The target is the Ltp-like HTH region domain-containing protein, a putative host cell surface-exposed lipoprotein from the Terrabacteria group.

Target sequence, possibly a single domain: METEVKEEDTIPREYKAALQKAASYAENMYMSKAAIYDQLVSEYGEGFPPEAAQYAIDNIEWNWKENALKKAQSYAETMSMSDSSIYEQLVSEHGEKFTPEEAQYAIDNLK

Starting nanobody binder, numbered sequentially rather than by an antibody scheme: QVQLQESGGGLVQAGGSLRLSCAASGNIVRLDIMGWYRQAPGKEREFVAAITLLGNTNYADSVKGRFTISRDNAKNTVYLQMNSLKPEDTAVYYCASDQGIYWGQGTQVTVSS

Modelled complex:
């Protein structure tokens, strides 16, 4: 007797919901992957279980470098910040939480 | 979705002080740039001040030294302390987030001479 279960059918509903929310934050708020995790698990945010949030960030496909660039543009326009200050804002644990590679791409392409 | 609500506006005599607050409600825990803009009758909306999550600030030249922006990141609330107010500061003050993606409805500040 074959007991094969489709992967999509065995994925908990909350995992799928977390992934949908992660995609929305990436698209509409230009967030980093790490910041999206925080948003998903926070009791003041989405309140997902950590395992659902982890599933979401493990399965989302997004151009994170482009999100970093969009955030950098906002800092340059509104705050008149230097490239080095924008870089720090982008990578900081208390800021945007982009990776160094993503932040460097943003700085290199900032106009 | 985020809703921004300003408070603290009112009528004050020149030289006086007011403190504006802007509370963000909704399920977004991270608003990276929050700030204040103002619009006087017959004028275009102009930048007043902004602050980042890390605490970096920027002020319009016309308010430097008189206005102080601050934020409480845990509450997603931004404040504008306005000291030494002048009649020229009379305007509707708008709270904004993320370069104007979200806007409040505004609060009136009137400074009488």

All structures and effects on binding are computed rather than measured, and reflect how favorable each interface looks in prediction.

## Mutant 1

The binder changes are G26->P, T57->N and D98->Y, at residues that only graze the target: G26 at Y44, T57 at M79, and D98 at M29 and K71. Together they greatly reduce predicted binding, and the starting design remains the parent sequence. No reliable pose emerges. Proline may strain CDR1, or tyrosine may crowd the interface, but the effects cannot be separated.

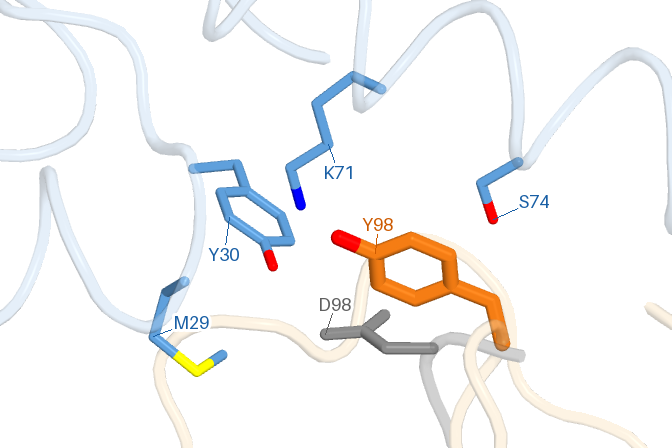
D98->Y near target M29, Y30, K71 and S74, with the mutant overlaid on the earlier pose, the old side chain gray, the new one orange and target residues blue. Here and below, any dashes link polar atoms that lie close in one sampled model; the text goes by what most predictions agree on, which may be fewer bonds.

## Mutant 2

This mutant combines D32->E, L53->R and L54->Y. Binder D32 forms a salt bridge with target K71 but also presses against the like-charged E96. L54 rests on target Q89, S92 and H94, while L53 makes only slight contact nearby. The computed verdict is a loss, and the parent sequence stays. The pose is uncertain, so any explanation is tentative: glutamate retains the negative charge near target E96, and tyrosine may fit the leucine site poorly.

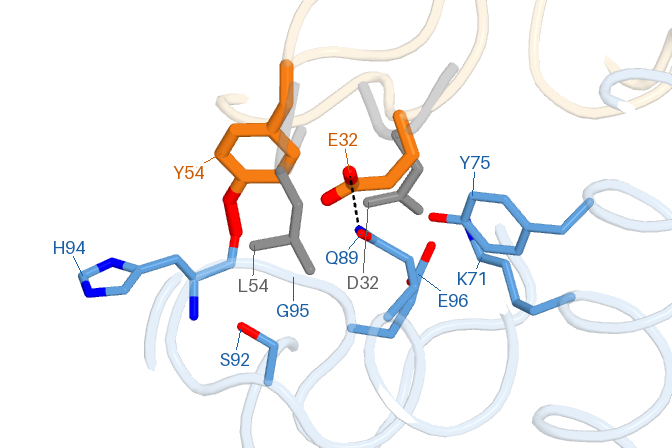
L54->Y and D32->E, with target K71, Q89, S92, H94 and E96.

## Mutant 3

The changes are R30->Y, N56->W and Q99->H. Binder R30 pairs with target D38 and hydrogen-bonds to the G95 backbone, though it lies near the positive K97. N56 touches target M81, and Q99 touches target S74. Predicted affinity turns out about unchanged, and the changes are dropped. Y30 gives up the arginine's bonds, H99 stays against target S74, and W56 extends from target M81 to S85. Added packing may offset the lost polar contacts.

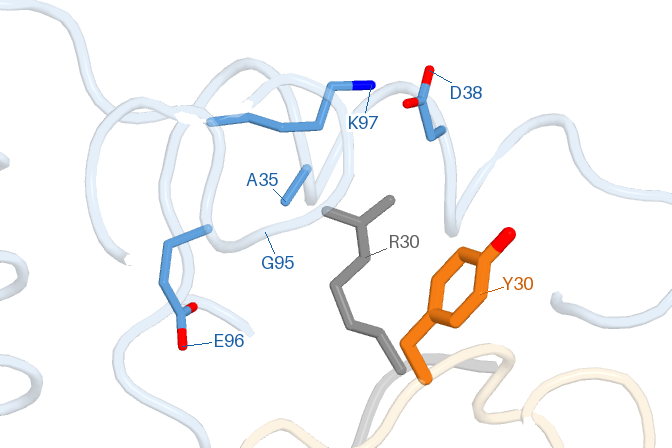
R30->Y, with target A35, D38, G95 and K97.

## Mutant 4

V29->I lengthens a CDR1 side chain that lies against target Q39 and Y44. This binder is predicted to hold the target better and becomes the parent sequence. I29 preserves those contacts and a backbone hydrogen bond to target Q39, and now also reaches target D38 and S42. The extra carbon probably fills space that valine leaves open.

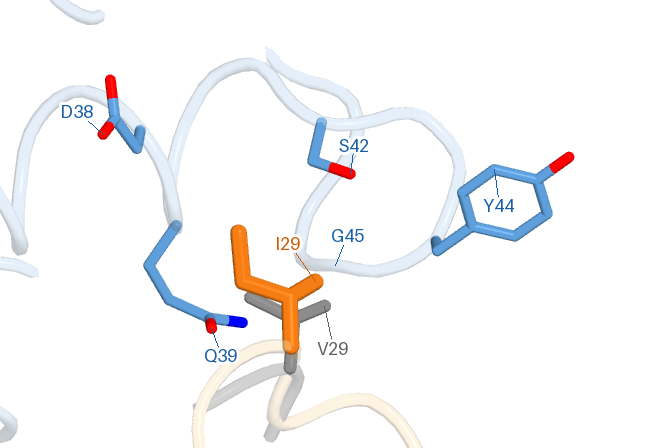
V29->I, with target D38, Q39, S42 and Y44.

## Mutant 5

I28->L and I33->L alter the branching of two hydrophobic side chains. Binder I28 covers target Y25 and M29, and I33 sits among target S74, Y75, T78 and M79. The expected effect is that binding gets neither stronger nor weaker, so the parent sequence stands. Both leucines retain these partners, and L28 adds target Q39. Although several contacts shift elsewhere, both sites appear to accept either isomer.

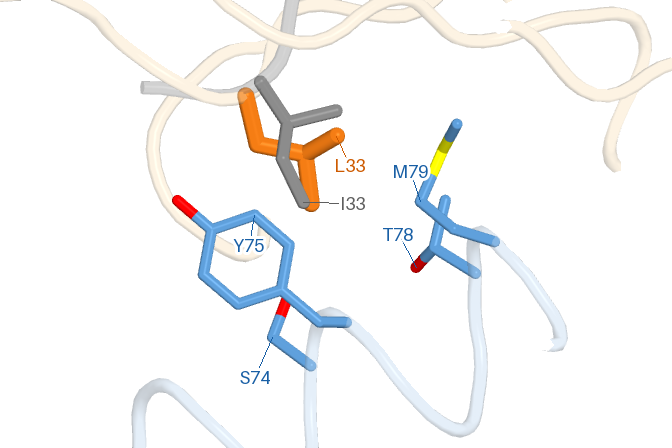
I33->L, with target S74, Y75, T78 and M79.

## Mutant 6

Here I28->L, again over target Y25 and M29, accompanies L54->F. Binder L54 nestles against target E88, Q89, S92 and H94. The pair lowers predicted affinity and is discarded. F54 loses target E88, while binder T52 loses its hydrogen bond to target Q89 and binder N56 leaves target M81. Since L28 is tolerated in mutant 5, the likelier cause is the rigid aromatic ring disturbing the fit of CDR2.

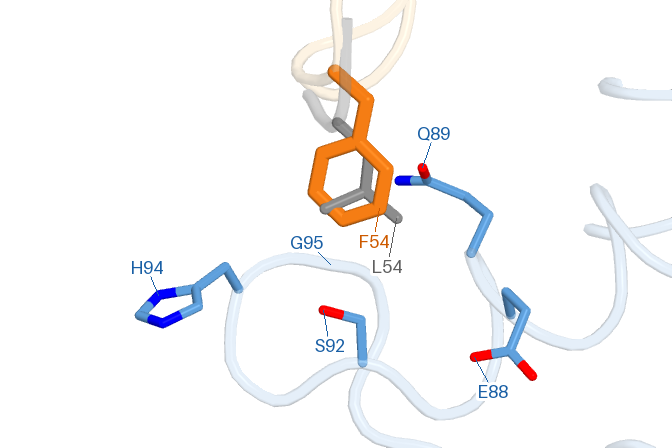
L54->F, with target E88, Q89, S92 and H94.

## Mutant 7

This mutant carries N27->D, R30->S and Y102->S. Binder N27 hydrogen-bonds to target Q39 and E46, R30 pairs with target D38, and Y102 brushes target M29. Modelled binding falls sharply, and the parent sequence is retained. No dependable pose is found. Aspartate would plausibly repel target E46 and serine cannot form the salt bridge, but no single change can be blamed.

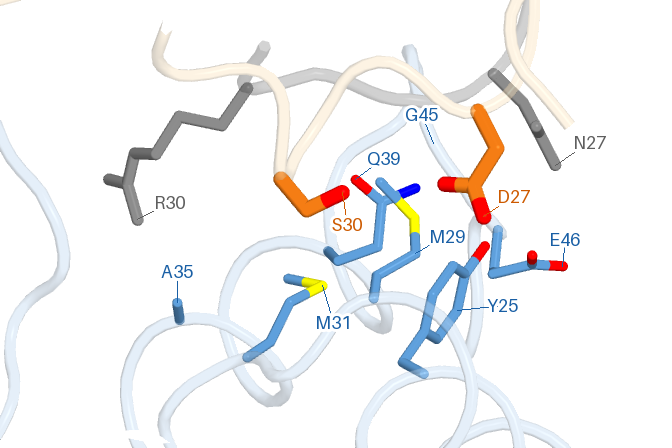
R30->S and N27->D overlaid on the earlier pose, with target M31, A35, Q39 and E46.

## Mutant 8

The changes are L31->F, N58->K and Q99->D. Binder L31 has no consistent target contact, N58 touches target M79 and bonds to the T78 backbone, and Q99 bonds to target S74. The computed verdict is neutral, and the set is not adopted. F31 likewise finds no partner, K58 moves its hydrogen bond to target S80, and D99 bonds to target S74 and T78. These rearrangements seem to offer little net benefit.

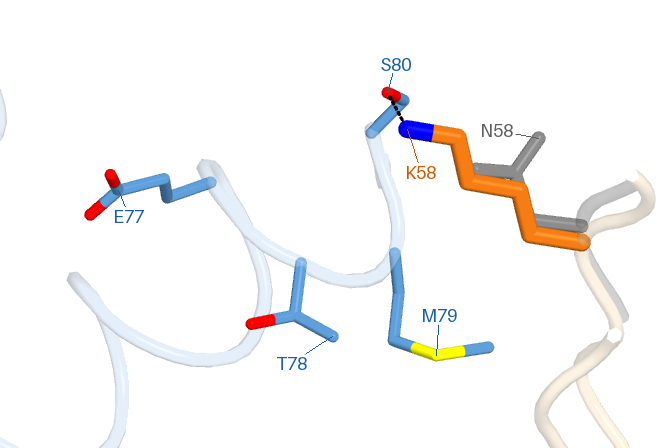
N58->K, with target T78, M79 and S80.

## Mutant 9

D32->S now joins N58->K and Q99->D. The original residues contact target K71 and E96, T78 and M79, and S74, respectively. Predicted affinity turns out much higher, and all three changes enter the parent sequence.

Binder S32 hydrogen-bonds to both target K71 and E96, K58 bonds to target S80, and D99 bonds to target T78 despite the nearby E77. Binder N56 also gains a bond to target Q89. Mutant 8 shares K58 and D99 without a gain, which points to S32, although that mutant also carries F31. Relieving repulsion from target E96 probably outweighs losing the salt bridge.

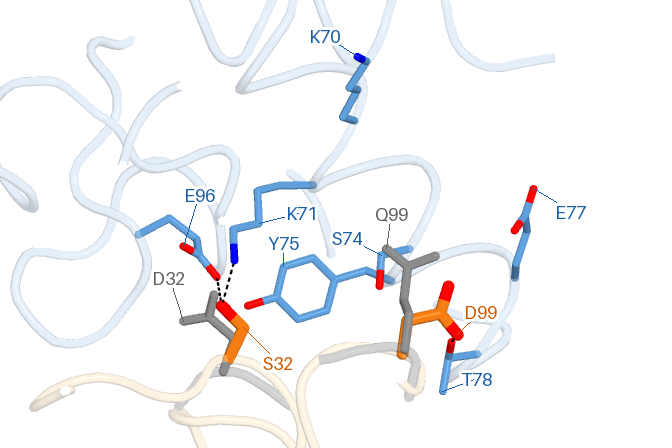
D32->S and Q99->D, with target K71, S74, E77, T78 and E96.

## Mutant 10

L53->R and I101->R replace two lightly engaged hydrophobic residues: binder L53 lies on target G95, and I101 skims target N28. The mutant is predicted to bind better than the parent sequence and replaces it. R53 hydrogen-bonds to the backbone of target H94, and R101 to that of target N28. Long hydrogen-bond donors may suit these peripheral sites, though their individual contributions are unresolved. R53 also occurs in the less favorable mutant 2, so its companion changes evidently matter.

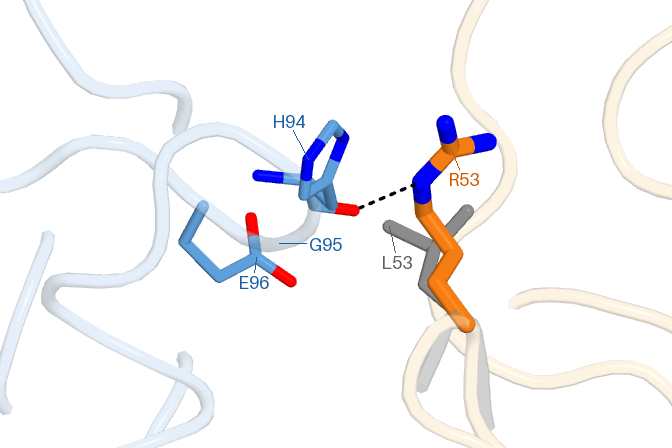
L53->R, with target H94, G95 and E96.

## Mutant 11

I28->T and I29->G shrink neighboring CDR1 side chains. Binder I28 covers target Y25 and M29, while I29 contacts target D38, Q39, S42 and Y44. The expected effect is weaker binding, so both isoleucines stay. T28 and G29 make only glancing contact, and binder N27 trades its bonds to target Q39 and E46 for one to K21. Losing hydrophobic bulk probably lets the loop slip.

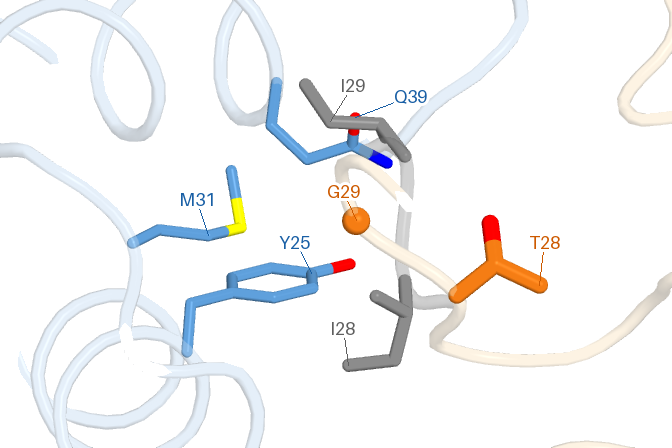
I29->G and I28->T, with the earlier binder overlaid on the new pose near target Y25, M31 and Q39.

## Mutant 12

I28->V removes one carbon from the side chain over target Y25 and M29. The change keeps predicted affinity about level and is not carried forward. V28 loses target Y25 but still meets M29, suggesting that a smaller hydrophobic residue is sufficient here.

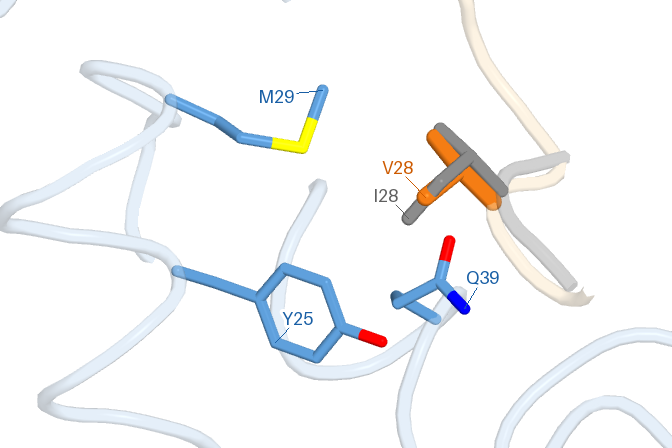
I28->V, with target Y25, M29 and Q39.

## Mutant 13

R30->H replaces the binder arginine that pairs with target D38, bonds to the G95 backbone and lies against K97. The change reduces predicted binding, and R30 is kept. Histidine, shorter and mostly uncharged, only brushes the surrounding target residues. The lost bonds probably explain the decline, although mutant 3 shows that their loss can be tolerated in another combination.

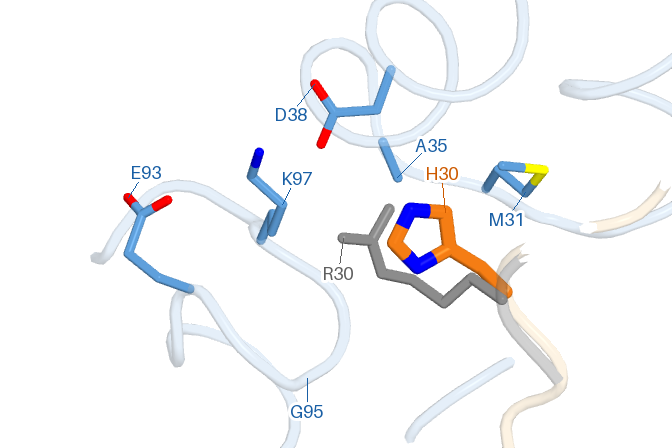
R30->H, with target M31, A35, D38, G95 and K97.

## Mutant 14

L54->G removes the binder side chain lying against target E88, Q89, S92 and H94. The computed verdict is a loss, and leucine stays. G54 retains only faint contact with target Q89, and binder T52 and N56 both lose their hydrogen bonds to that residue. Leucine thus appears both to supply packing and to position its CDR2 neighbors.

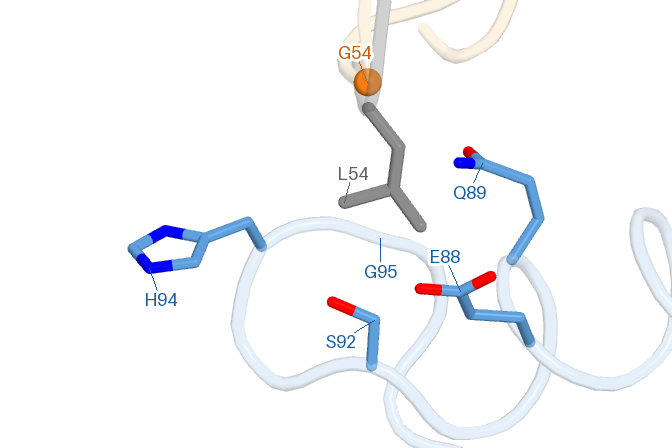
L54->G, with target E88, Q89, S92 and H94.

## Mutant 15

I51->T alters a CDR2 residue in marginal contact with target M79. Predicted affinity is essentially unchanged, and the parent sequence stands. T51 is equally remote from the target, which probably explains the tolerance. Binder N56 loses its hydrogen bond to target Q89 without evident cost.

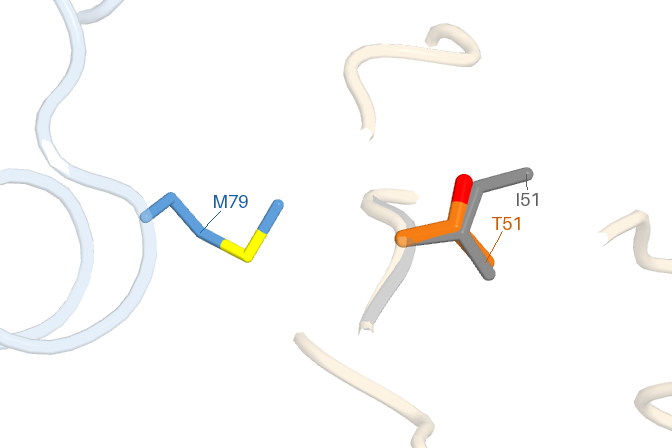
I51->T beside target M79.

## Mutant 16

N56->M replaces a binder residue that touches target M81 and hydrogen-bonds to Q89. The mutant is expected to bind as well as the parent sequence, which is retained. M56 keeps the contact with target M81 but not the hydrogen bond. Together with mutant 15, this suggests that the bond contributes little.

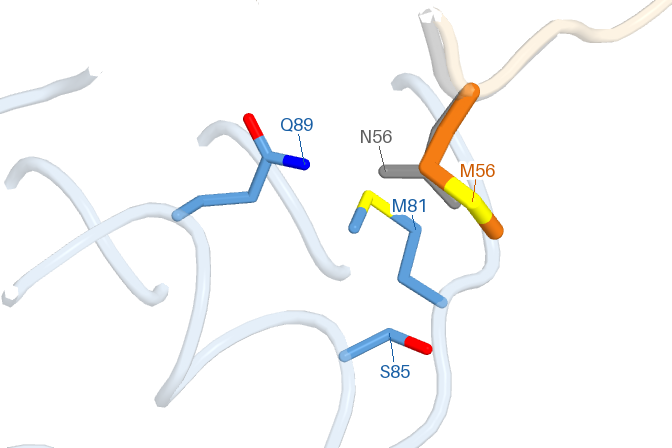
N56->M, with target M81, S85 and Q89.

## Mutant 17

This mutant combines I29->Y, R30->T and L54->P. Binder I29 fills the site around target Q39 and Y44, R30 pairs with target D38, and L54 spans target E88, Q89, S92 and H94. Binding is predicted to become much weaker, and the changes are discarded. Y29 keeps only the backbone bond to target Q39, T30 touches target M31 with no salt bridge, and P54 loses target E88 and S92. Binder N27 also releases target E46. Disrupting both loops at once may explain the size of the loss.

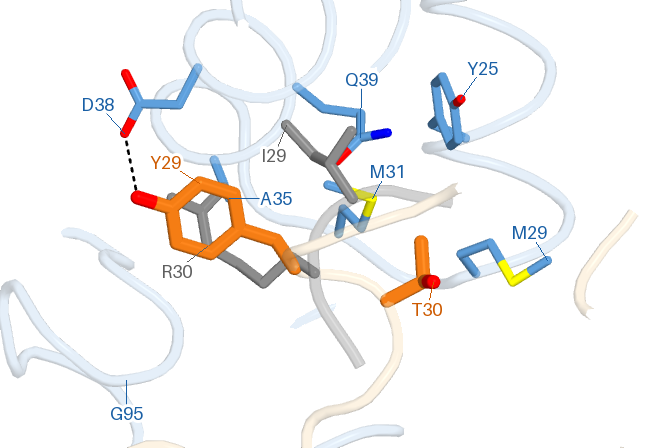
I29->Y and R30->T, with the earlier binder overlaid on the new pose near target M31, D38 and Q39.

## Mutant 18

I29->V restores the starting residue at the site formed by target D38, Q39, S42 and Y44. It is paired with D99->Y, where aspartate hydrogen-bonds to target S74. The pair lowers predicted affinity, and the parent sequence stays. V29 no longer reaches target D38 or S42, and Y99 touches target S74 without bonding. Given mutant 4, the shorter valine probably accounts for at least part of the loss.

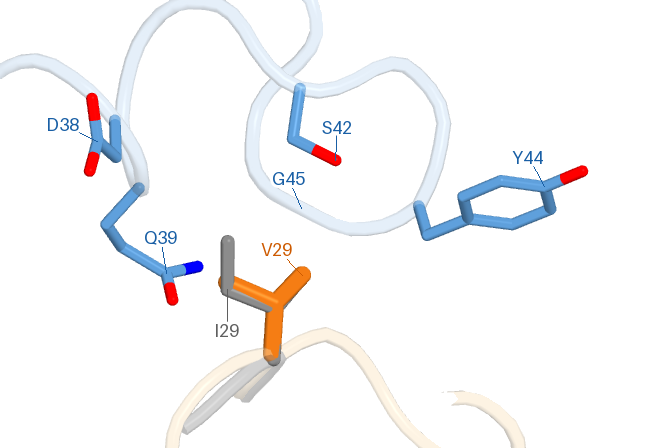
I29->V, with target D38, Q39, S42 and Y44.

## Mutant 19

G26->D adds an acidic side chain where the binder just grazes target Y44. The change leaves predicted binding about as it was and is not adopted. D26 makes no persistent target contact, so its charge probably faces solvent.

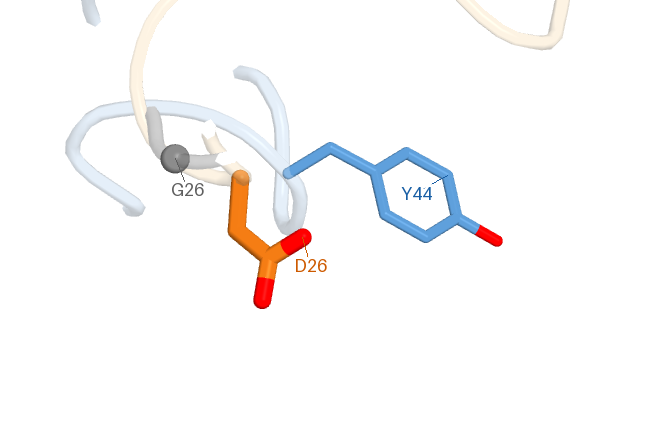
G26->D beside target Y44.

## What the predictions favor

The best design is mutant 10, which carries V29->I, D32->S, L53->R, N58->K, Q99->D and I101->R. Its interface is confidently modelled, and its predicted binding is far better than that of the starting design.

Final sequence: QVQLQESGGGLVQAGGSLRLSCAASGNIIRLSIMGWYRQAPGKEREFVAAITRLGNTKYADSVKGRFTISRDNAKNTVYLQMNSLKPEDTAVYYCASDDGRYWGQGTQVTVSS

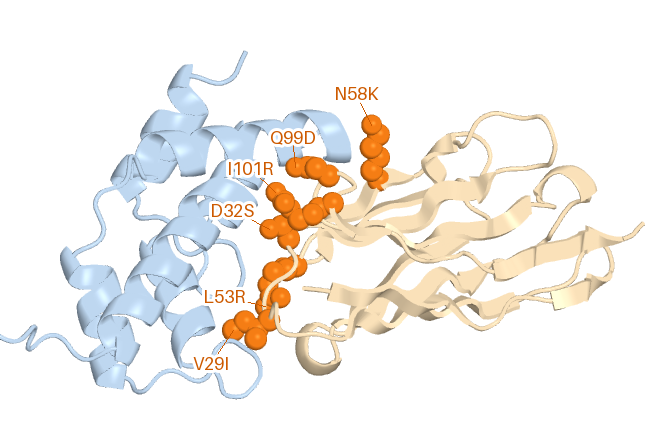
The final complex, with the target pale blue, the binder pale orange and side chains that differ from the start as orange spheres.

The predictions favor closely fitted aliphatic side chains at two binder positions: isoleucine at 29, against target Q39 and Y44, and leucine at 54, against target Q89 and H94. Hydrophobic residues at binder positions 28 and 33 cover the target patches around M29 and M79, with some freedom in shape.

Among the binder's polar contacts, they favor a small neutral hydrogen-bonding residue at 32, between target K71 and E96, and arginine at 30, facing target D38. N27 bonds to target Q39 and E46, and T52 to target Q89. Arginines at 53 and 101 help as a pair, probably by reaching target backbone. Binder positions 26, 51, 56, 58 and 99 appear more permissive.

The changes to avoid are glycine at binder position 54 and histidine at 30. Less certainly, because the evidence comes from combined changes, the predictions also disfavor glycine or tyrosine at 29, aromatic residues or proline at 54, and acidic residues at 27 or 32, next to the target's glutamates.